A tryptophan near the end of the target chain offered the site's largest side chain, a broad aromatic surface beside a leucine and a methionine. The target was a GIY-YIG domain-containing protein from the Bacteroidota/Chlorobiota group, and the binder was an antibody Fv, numbered sequentially along each chain. All structures and effects on binding described here were computed from predicted interfaces, and none was measured.

Target sequence: MPKLTSYSVYMLSNVHRSVFYVGVTSDLMRRIWQHKSGEGGKFTSSYKCHLLLYYEAYAHISRAIEREKNLKNWHREWKINLIKQENPEMKDLAADWYN

Starting binder: VH: QVQLVQSGAEVKKPGSSVKVSCKASGGSSSAYMDGWVRQAPGQGLEWVGSVLEFLGIINYARKFQGRVTITADKSSNIAYMELTSLRFEDTAVYYCARTEFNDGEVISPLRYFYFDVWGQGTTVTVSS VL: QSALTQPPSASGSPGQSVTISCTGTYNDPGSRFYVSWYQQHAGKVPKLMIFENNKRPSGVPDRFSGSKSGNTASLTVSGLQAEDEADYYCSSRKGYSLKLVFGGGTKLTVL

Predicted starting complex, target first:
């Protein structure tokens, strides 16, 4: 199946919701699997950031990159507030993606 | 804007399978979600499954898990729903439906769970 | 097990207003729960009337309005006309999953 061209900005956390990671990808499902498998990169592997708490989608990569840079610079509390607007229980949104 | 045109009516025996097609034509061809909904005679609408196109994730209603397969041929712009091990209660009109995505605006993934375009429906009758 | 509960029927006289409810069990207090509404005349294809709780697609008359308070969404049909006689279904995402559910439907009769 040809993939719909889209770019996702996403936030991960560890199980304690104490460490956050912001990323951007053209293939969210594959990228989250890489993070959950410990193959997503040094930061998320070291800090066990495997829970998907938030994501957005964009048609244009430049807008996704700009958003990712912006969110990376946000204070922790601002990230939590954004997550809680649509995920107030801070659940893993990808919990049933790979079953 | 986009039109969804489905394959014709089918009469099937219990235990067999049916594969319904849905061809998208016209309009902007970007889709957020493509879904399948059925309606048994005199009954309500029942979600069968969907492809969340922006993620490439396929989800099925629990009741159909293991008997339904949704596929697509993007080169021809045709989607398929196959239901196996047919039972008398699978007699229904099967609709394909779509949520369109038309520009580069930010998508909140929790907002777009509605179908704005519907196919004409395909009647599947399971009888002996 | 529909997660969305609708009354099985509703009725009103021409010119009156009728409100159809849709109550979910998978909403939590802080979740955004976006509801859509579909109209289906007998023997016809469903038509989207309301999306994202209260938005109307182009071509849907403004006498159809939607609202949501807590876990209950409402479709209000004002200035009721004979052509509004149809089945009405609510639909939403099932909790935090990527699955959908439909309500059981409400048959609206215009008296």
């Amino acid at each position: 199946m040809p993939k719909l061209t889209s770019y996702s900005v996403y936030m991960l956390s560890n199980v304690h919701r104490s460490v956050f990671y912001v990323g951007v990808t053209s293939d969210l499902m594959r990228r989250i699997w890489q993070h959950k498998s410990g193959e997503g990169g040094k930061f998320t592997s070291s800090y066990k950031c495997h829970l998907l708490l938030y994501y957005e989608a964009y048609a244009h990569i430049s807008r996704a990159i700009e958003r990712e840079k912006n969110l990376k610079n946000w204070h922790r509390e601002w990230k939590i507030n954004l997550i809680k607007q649509e995920n107030p229980e801070m659940k893993d949104l990808a919990a049933d993606w790979y079953n | 804007q986009v039109q969804l045109v489905q394959s014709g009516a089918e009469v099937k025996k219990p235990g067999s399978s049916v594969k319904v097609s849905c061809k998208a034509s016209g309009g902007s061809s970007s889709a957020y979600m493509d879904g399948w909904v059925r309606q048994a005679p005199g009954q309500g609408l029942e979600w069968v499954g969907s492809v969340l196109e922006f993620l490439g994730i396929i989800n099925y209603a629990r009741k159909f898990q293991g008997r339904v397969t949704i596929t697509a041929d993007k080169s021809s712009n045709i989607a398929y729903m196959e239901l196996t091990s047919l039972r008398f209660e699978d007699t229904a009109v099967y609709y394909c439906a779509r949520t369109e995505f038309n520009d580069g605006e930010v998508i909140s993934p929790l907002r777009y769970f509605y179908f704005d375009v519907w196919g004409q429906g395909t009647t599947v009758t399971v009888s002996s | 097990q529909s997660a969305l509960t609708q009354p099985p029927s509703a009725s009103g006289s021409p010119g009156q207003s009728v409100t159809i409810s849709c109550t979910g069990t998978y909403n939590d207090p802080g979740s955004r729960f976006y509801v859509s509404w579909y109209q289906q005349h007998a023997g016809k294809v469903p038509k989207l009337m309301i999306f994202e709780n209260n938005k109307r697609p182009s071509g849907v008359p403004d006498r159809f309005s939607g609202s949501k308070s807590g876990n209950t969404a409402s479709l209000t049909v004002s200035g009721l006309q004979a052509e509004d006689e149809a089945d009405y279904y609510c639909s939403s995402r099932k909790g935090y999953s990527l699955k959908l559910v439909f309500g059981g439907g409400t048959k609206l009769t215009v008296l």

That tryptophan, target W97, initially met heavy L55 and I57 of CDR-H2 and light L98 of CDR-L3. Heavy F54 lay against target Y55 and A57, while CDR-H3 ran along the same strand and reached target E86. This design served as the reference, the best so far, to which edits were applied.

Round 1 tried heavy F101H in CDR-H3, which was computed to be unfavorable. The phenylalanine had rested on target A59, but the histidine variant could not be docked with confidence. A smaller, more polar ring probably made a worse partner for the alanine's methyl group.

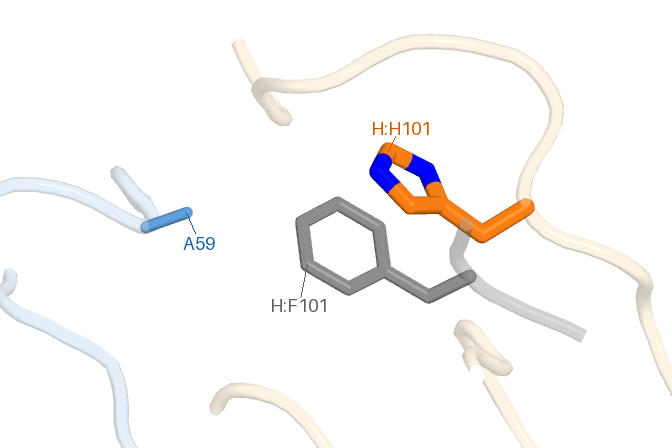
Heavy F101H beside target A59, with the old side chain gray, the new one orange and target residues blue. Each close-up shows one of several predicted models, with close polar atoms joined by dashes; some don't hold up in repeat predictions, and the text doesn't count them.

In round 2, heavy D34F + heavy L110S + light L98Q gave a far better predicted binder. Heavy D34 in CDR-H1 had lacked a steady partner, whereas phenylalanine lay against target P2. In CDR-H3, heavy L110 had leaned on target E86, and the serine hydrogen-bonded to it through the backbone. Light Q98 only grazed target L93, D96 and W97. Elsewhere, heavy E53 and A72 reached target P2, heavy E53 paired backbones with target L4, and heavy L55 left target L28. Engaging the target's N-terminus and giving its glutamate a polar neighbor may both have helped, though their shares could not be separated. All three edits entered the reference.

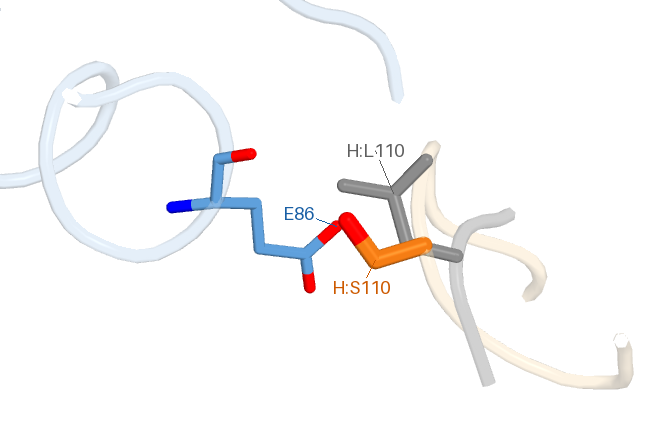
Heavy L110S beside target E86.

Heavy V106F + light F33N, in round 3, was computed to be strongly unfavorable. Heavy V106 in CDR-H3 had nestled against target E56 and Y58, while light F33 in CDR-L1 had only brushed target E86. No reliable complex emerged. Crowding at the valine's seat was plausible, but the light edit could also have contributed.

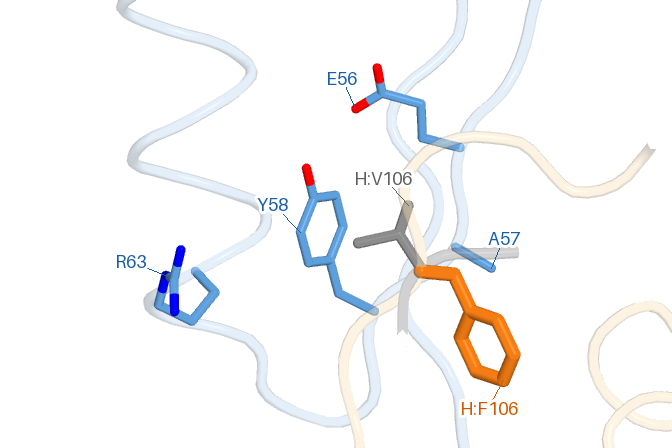
Heavy V106F with target E56, A57, Y58 and R63.

Round 4 made light Y96F in CDR-L3 and yielded a poorer predicted binder. The tyrosine had contacted target N87, E89, K91 and L93 and hydrogen-bonded to the E89 backbone. Phenylalanine kept only N87 and K91. Heavy L55 regained target L28, and heavy E53 lost target P2. Since the edit removed just a hydroxyl, that group likely anchored the ring against this loop.

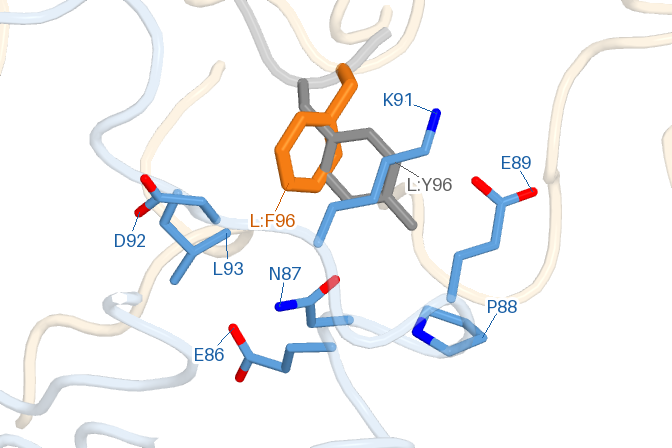
Light Y96F with the target segment around N87, E89, K91 and L93.

For round 5, heavy E53F + heavy D103F + light Y96N produced a much poorer predicted binder, with no trustworthy pose. Heavy E53 in CDR-H2 had touched target P2 and paired with L4, and heavy D103 in CDR-H3 had skimmed target A59, H60 and R63. The edits replaced both acids with bulky rings and removed the light tyrosine's ring, leaving several possible causes.

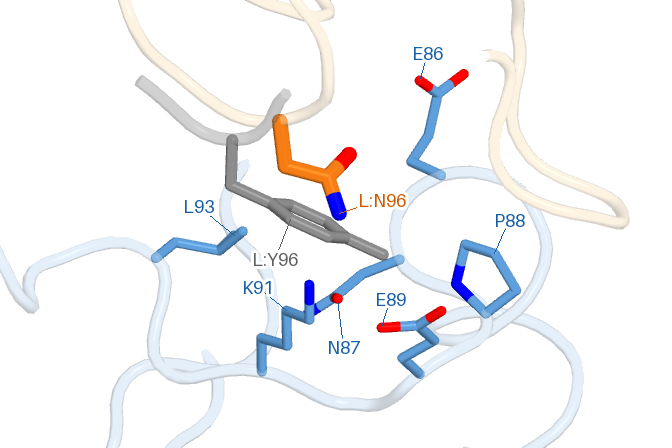
Light Y96N with target N87, E89, K91 and L93.

Round 6, heavy S30K + heavy F54M, was computed to be highly unfavorable. Heavy S30 in CDR-H1 had hardly reached target L4, but heavy F54 had sat among target S6, L28, Y55 and A57. The variant's placement was uncertain. Flexible methionine may have filled that space less well than a flat ring, although the lysine was not tested separately.

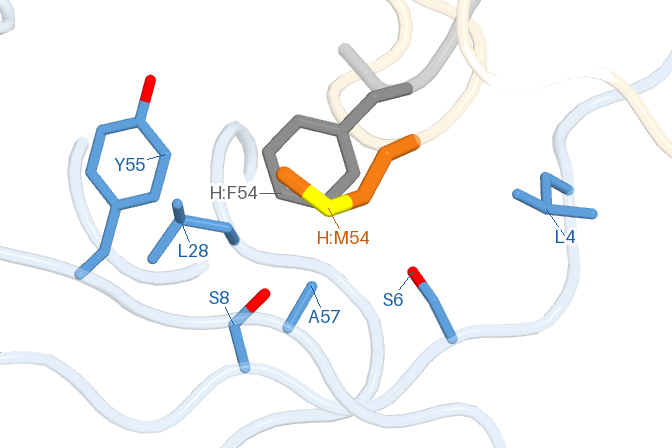
Heavy F54M among target S6, L28, Y55 and A57.

A far poorer predicted binder came from heavy V106L + heavy R111K in round 7. Leucine kept the valine's partners, target E56 and Y58, while lysine lost the arginine's faint touch on target E86. Heavy L55 regained target L28, but heavy E53 left target P2, heavy P109 left target Y54, and light Y96 left target L93. These scattered losses suggested that even conservative CDR-H3 edits could shift the wider fit.

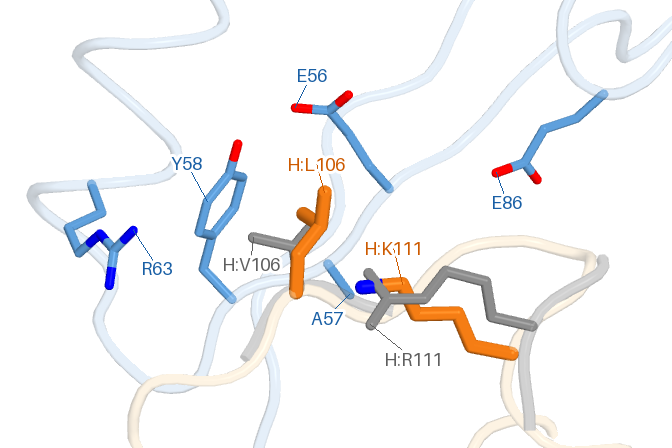
Heavy V106L + heavy R111K with target E56, Y58 and E86.

Round 8 introduced heavy I57K in CDR-H2, and it was computed to be favorable. Like isoleucine, lysine lay against target M29 and W97. Its hydrocarbon stem could preserve that packing while its charged tip suited an acidic target surface, but no new salt bridge appeared. Heavy L55 regained target L28, as it also had in poorer variants, so the contacts did not settle the reason. The reference kept this lysine.

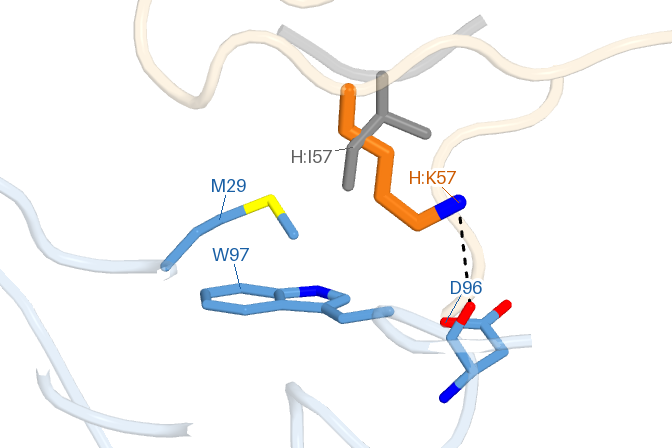
Heavy I57K with target M29, D96 and W97.

With heavy D103E + heavy V106P + heavy S110L, round 9 gave a much poorer predicted binder. Glutamate reached target A59 more firmly than aspartate had, but proline held only target Y58, losing E56. Leucine contacted target E86 and L93 without the serine's hydrogen bonds to E86. Heavy F54 gained a backbone hydrogen bond to target K3, and light Y96 lost target L93. The added contacts apparently did not repay the losses along CDR-H3.

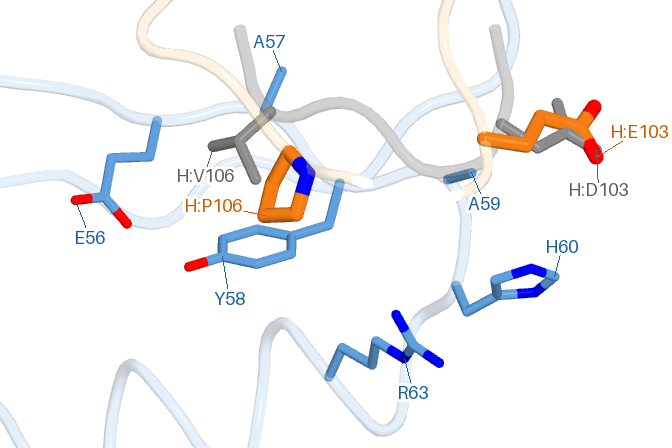
Heavy V106P + heavy D103E with target E56, Y58 and A59.

Heavy D103I + heavy P109K was computed to be strongly unfavorable in round 10. Isoleucine settled on target A59, which aspartate had only skimmed. Heavy P109 had touched target Y54, Y55, E86 and L93, whereas lysine retained just Y55 and L93. Heavy A72 reached target M1, but the backbone bond between heavy I107 and target A57 disappeared. The rigid proline may have held CDR-H3 in shape for that pairing.

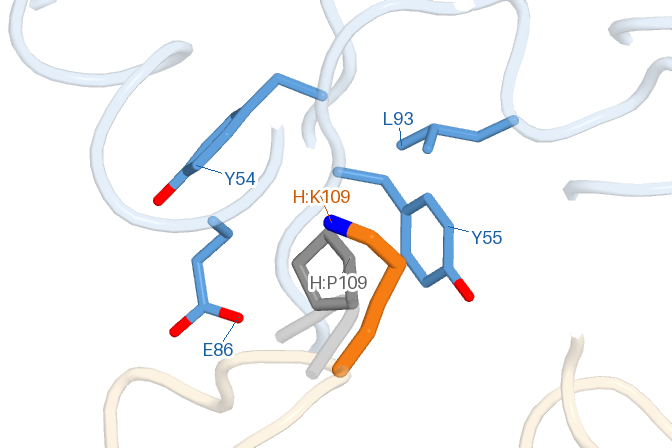
Heavy P109K with target Y54, Y55, E86 and L93.

Round 11 combined heavy F54L + heavy G56P + heavy G104Y into a far poorer predicted binder that lacked a dependable pose. Heavy F54 had contacted target L28, Y55 and A57, heavy G56 had brushed the target's N-terminus, and heavy G104 had made a backbone hydrogen bond to target R63. Glycine permits turns that other residues resist, so loop strain could have mattered as much as the missing ring.

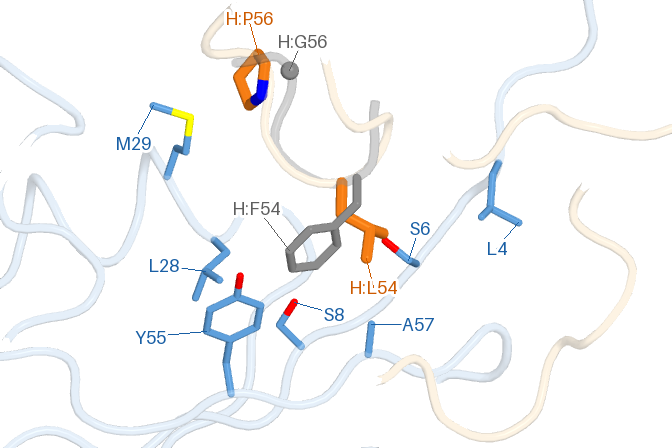
Heavy F54L + heavy G56P with target L4, L28, Y55 and A57.

Light S97Q in CDR-L3, the edit of round 12, was computed to be very unfavorable. Serine had scarcely touched target D96, and glutamine pressed against it. However, neighboring light Y96 lost its packing and hydrogen bond with target E89, and heavy V51 left target M1. The longer side chain seemed to gain its contact by displacing a more useful neighbor.

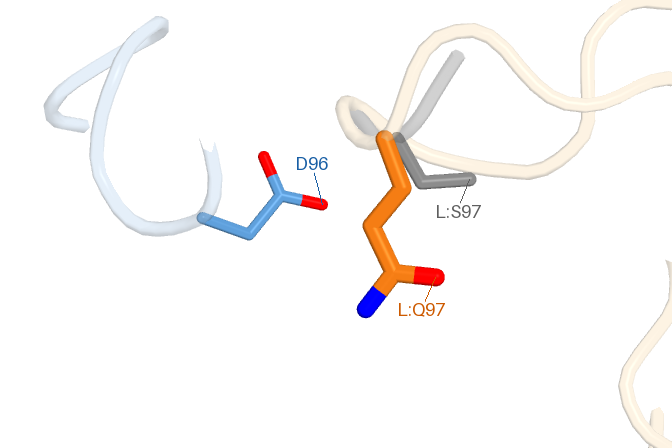
Light S97Q beside target D96.

In round 13, heavy E53T + light Y96N made a much poorer predicted binder, with no convincing docking. In the reference, heavy E53 had paired with the target L4 backbone, and light Y96 had spanned target N87, E89, K91 and L93. Asparagine probably could not cover that loop, although here, as in round 5, it came with an edit at heavy 53.

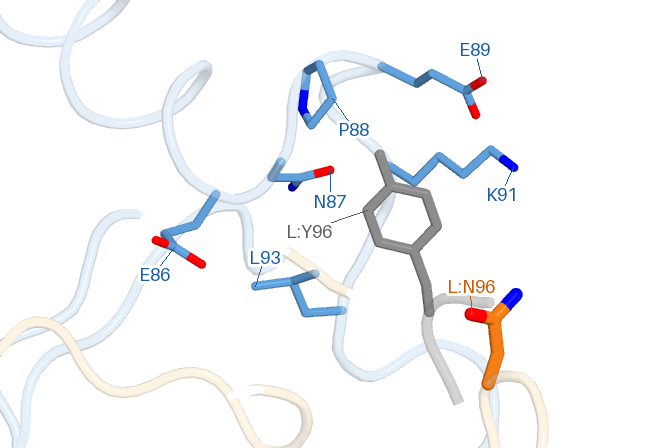
Light Y96N beside the target loop bearing N87, E89, K91 and L93.

Round 14 paired heavy Y32L + heavy S108Y, and the result was a better predicted binder. In CDR-H1, leucine lightly touched target L4, where tyrosine had lacked a steady contact. In CDR-H3, heavy S108 had hydrogen-bonded to target E86, while the new tyrosine lay on target E56. Heavy S110 also gave up its bonds to E86, and heavy P109 left target Y54. In exchange, heavy R111 formed a salt bridge with target E86 and heavy Y112 hydrogen-bonded to target Y55. The loop appeared to have traded serine bonds for a charge pair and more packing. Both edits were carried forward, with neither isolated as the cause.

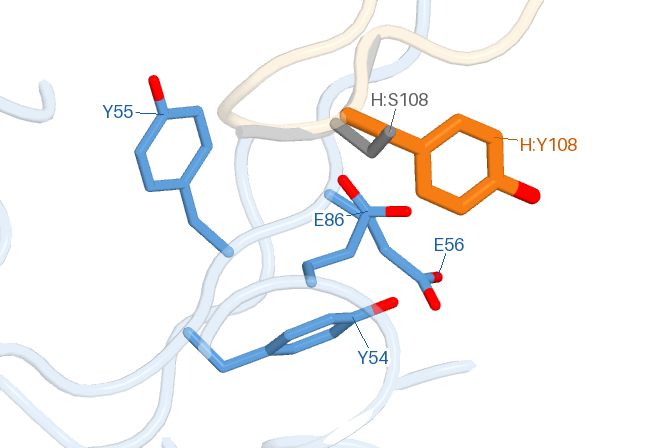
Heavy S108Y with target Y54, Y55, E56 and E86.

Heavy F54R + heavy S110G + heavy R111D, in round 15, was computed to be severely unfavorable, and no pose could be trusted. Heavy S110 had by then only grazed target E86. The other edits put a charge in the phenylalanine's largely nonpolar seat and replaced E86's salt-bridge partner with an acid, either of which could have been costly.

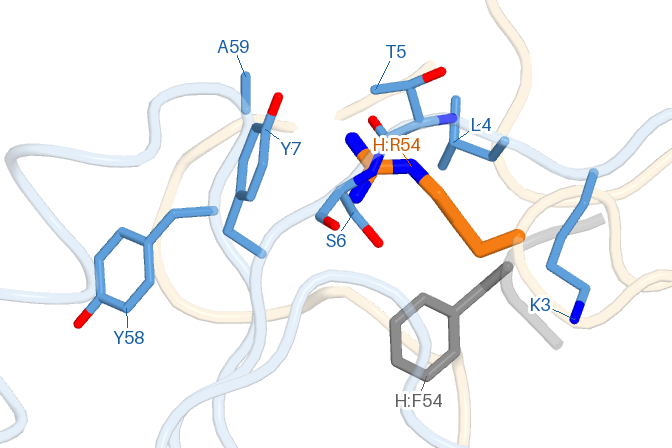
Heavy F54R overlaid on the reference pose, with target L4, S6, Y58 and A59.

The round 14 design was the best overall, a far better predicted binder than the start, with a confidently modelled interface. It carried heavy Y32L + heavy D34F + heavy I57K + heavy S108Y + heavy S110L reversed in direction, that is heavy L110S, together with light L98Q.

Final binder: VH: QVQLVQSGAEVKKPGSSVKVSCKASGGSSSALMFGWVRQAPGQGLEWVGSVLEFLGKINYARKFQGRVTITADKSSNIAYMELTSLRFEDTAVYYCARTEFNDGEVIYPSRYFYFDVWGQGTTVTVSS VL: QSALTQPPSASGSPGQSVTISCTGTYNDPGSRFYVSWYQQHAGKVPKLMIFENNKRPSGVPDRFSGSKSGNTASLTVSGLQAEDEADYYCSSRKGYSQKLVFGGGTKLTVL

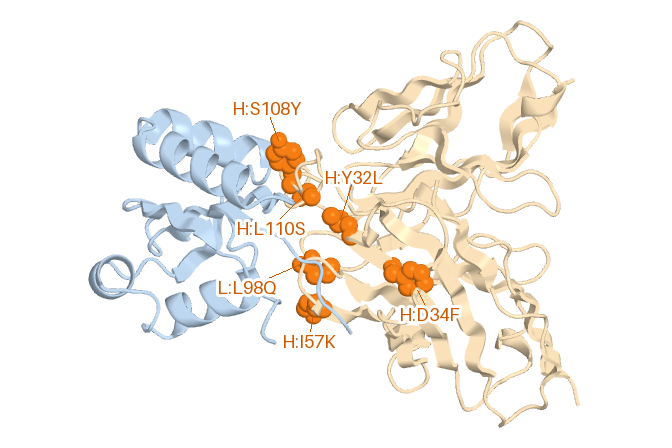
The final complex, with the target pale blue, the binder pale orange and side chains differing from the start as orange spheres.

Taken together, the predictions favored a binder that lay along the target's Y55 to A59 stretch and held the N-terminus, with backbone pairing from heavy I107 to target A57 and heavy E53 to target L4. They favored phenylalanine at heavy 101 over target A59, and leucine at heavy 55 with lysine at heavy 57 by target W97. Light 96 preferred tyrosine, although its bond to target E89 was absent from the final model.

On evidence from combined edits only, they also favored an aromatic ring at heavy 54, compact valine at 106, tyrosine at 108, proline at 109 and a small polar residue at 110. Target E86 was best served by polar or positive partners, ultimately heavy R111 and light Y34. The predictions argued against lengthening light S97, replacing the loop glycines or offering E86 an acid, and against accepting a new contact that disturbed an established one.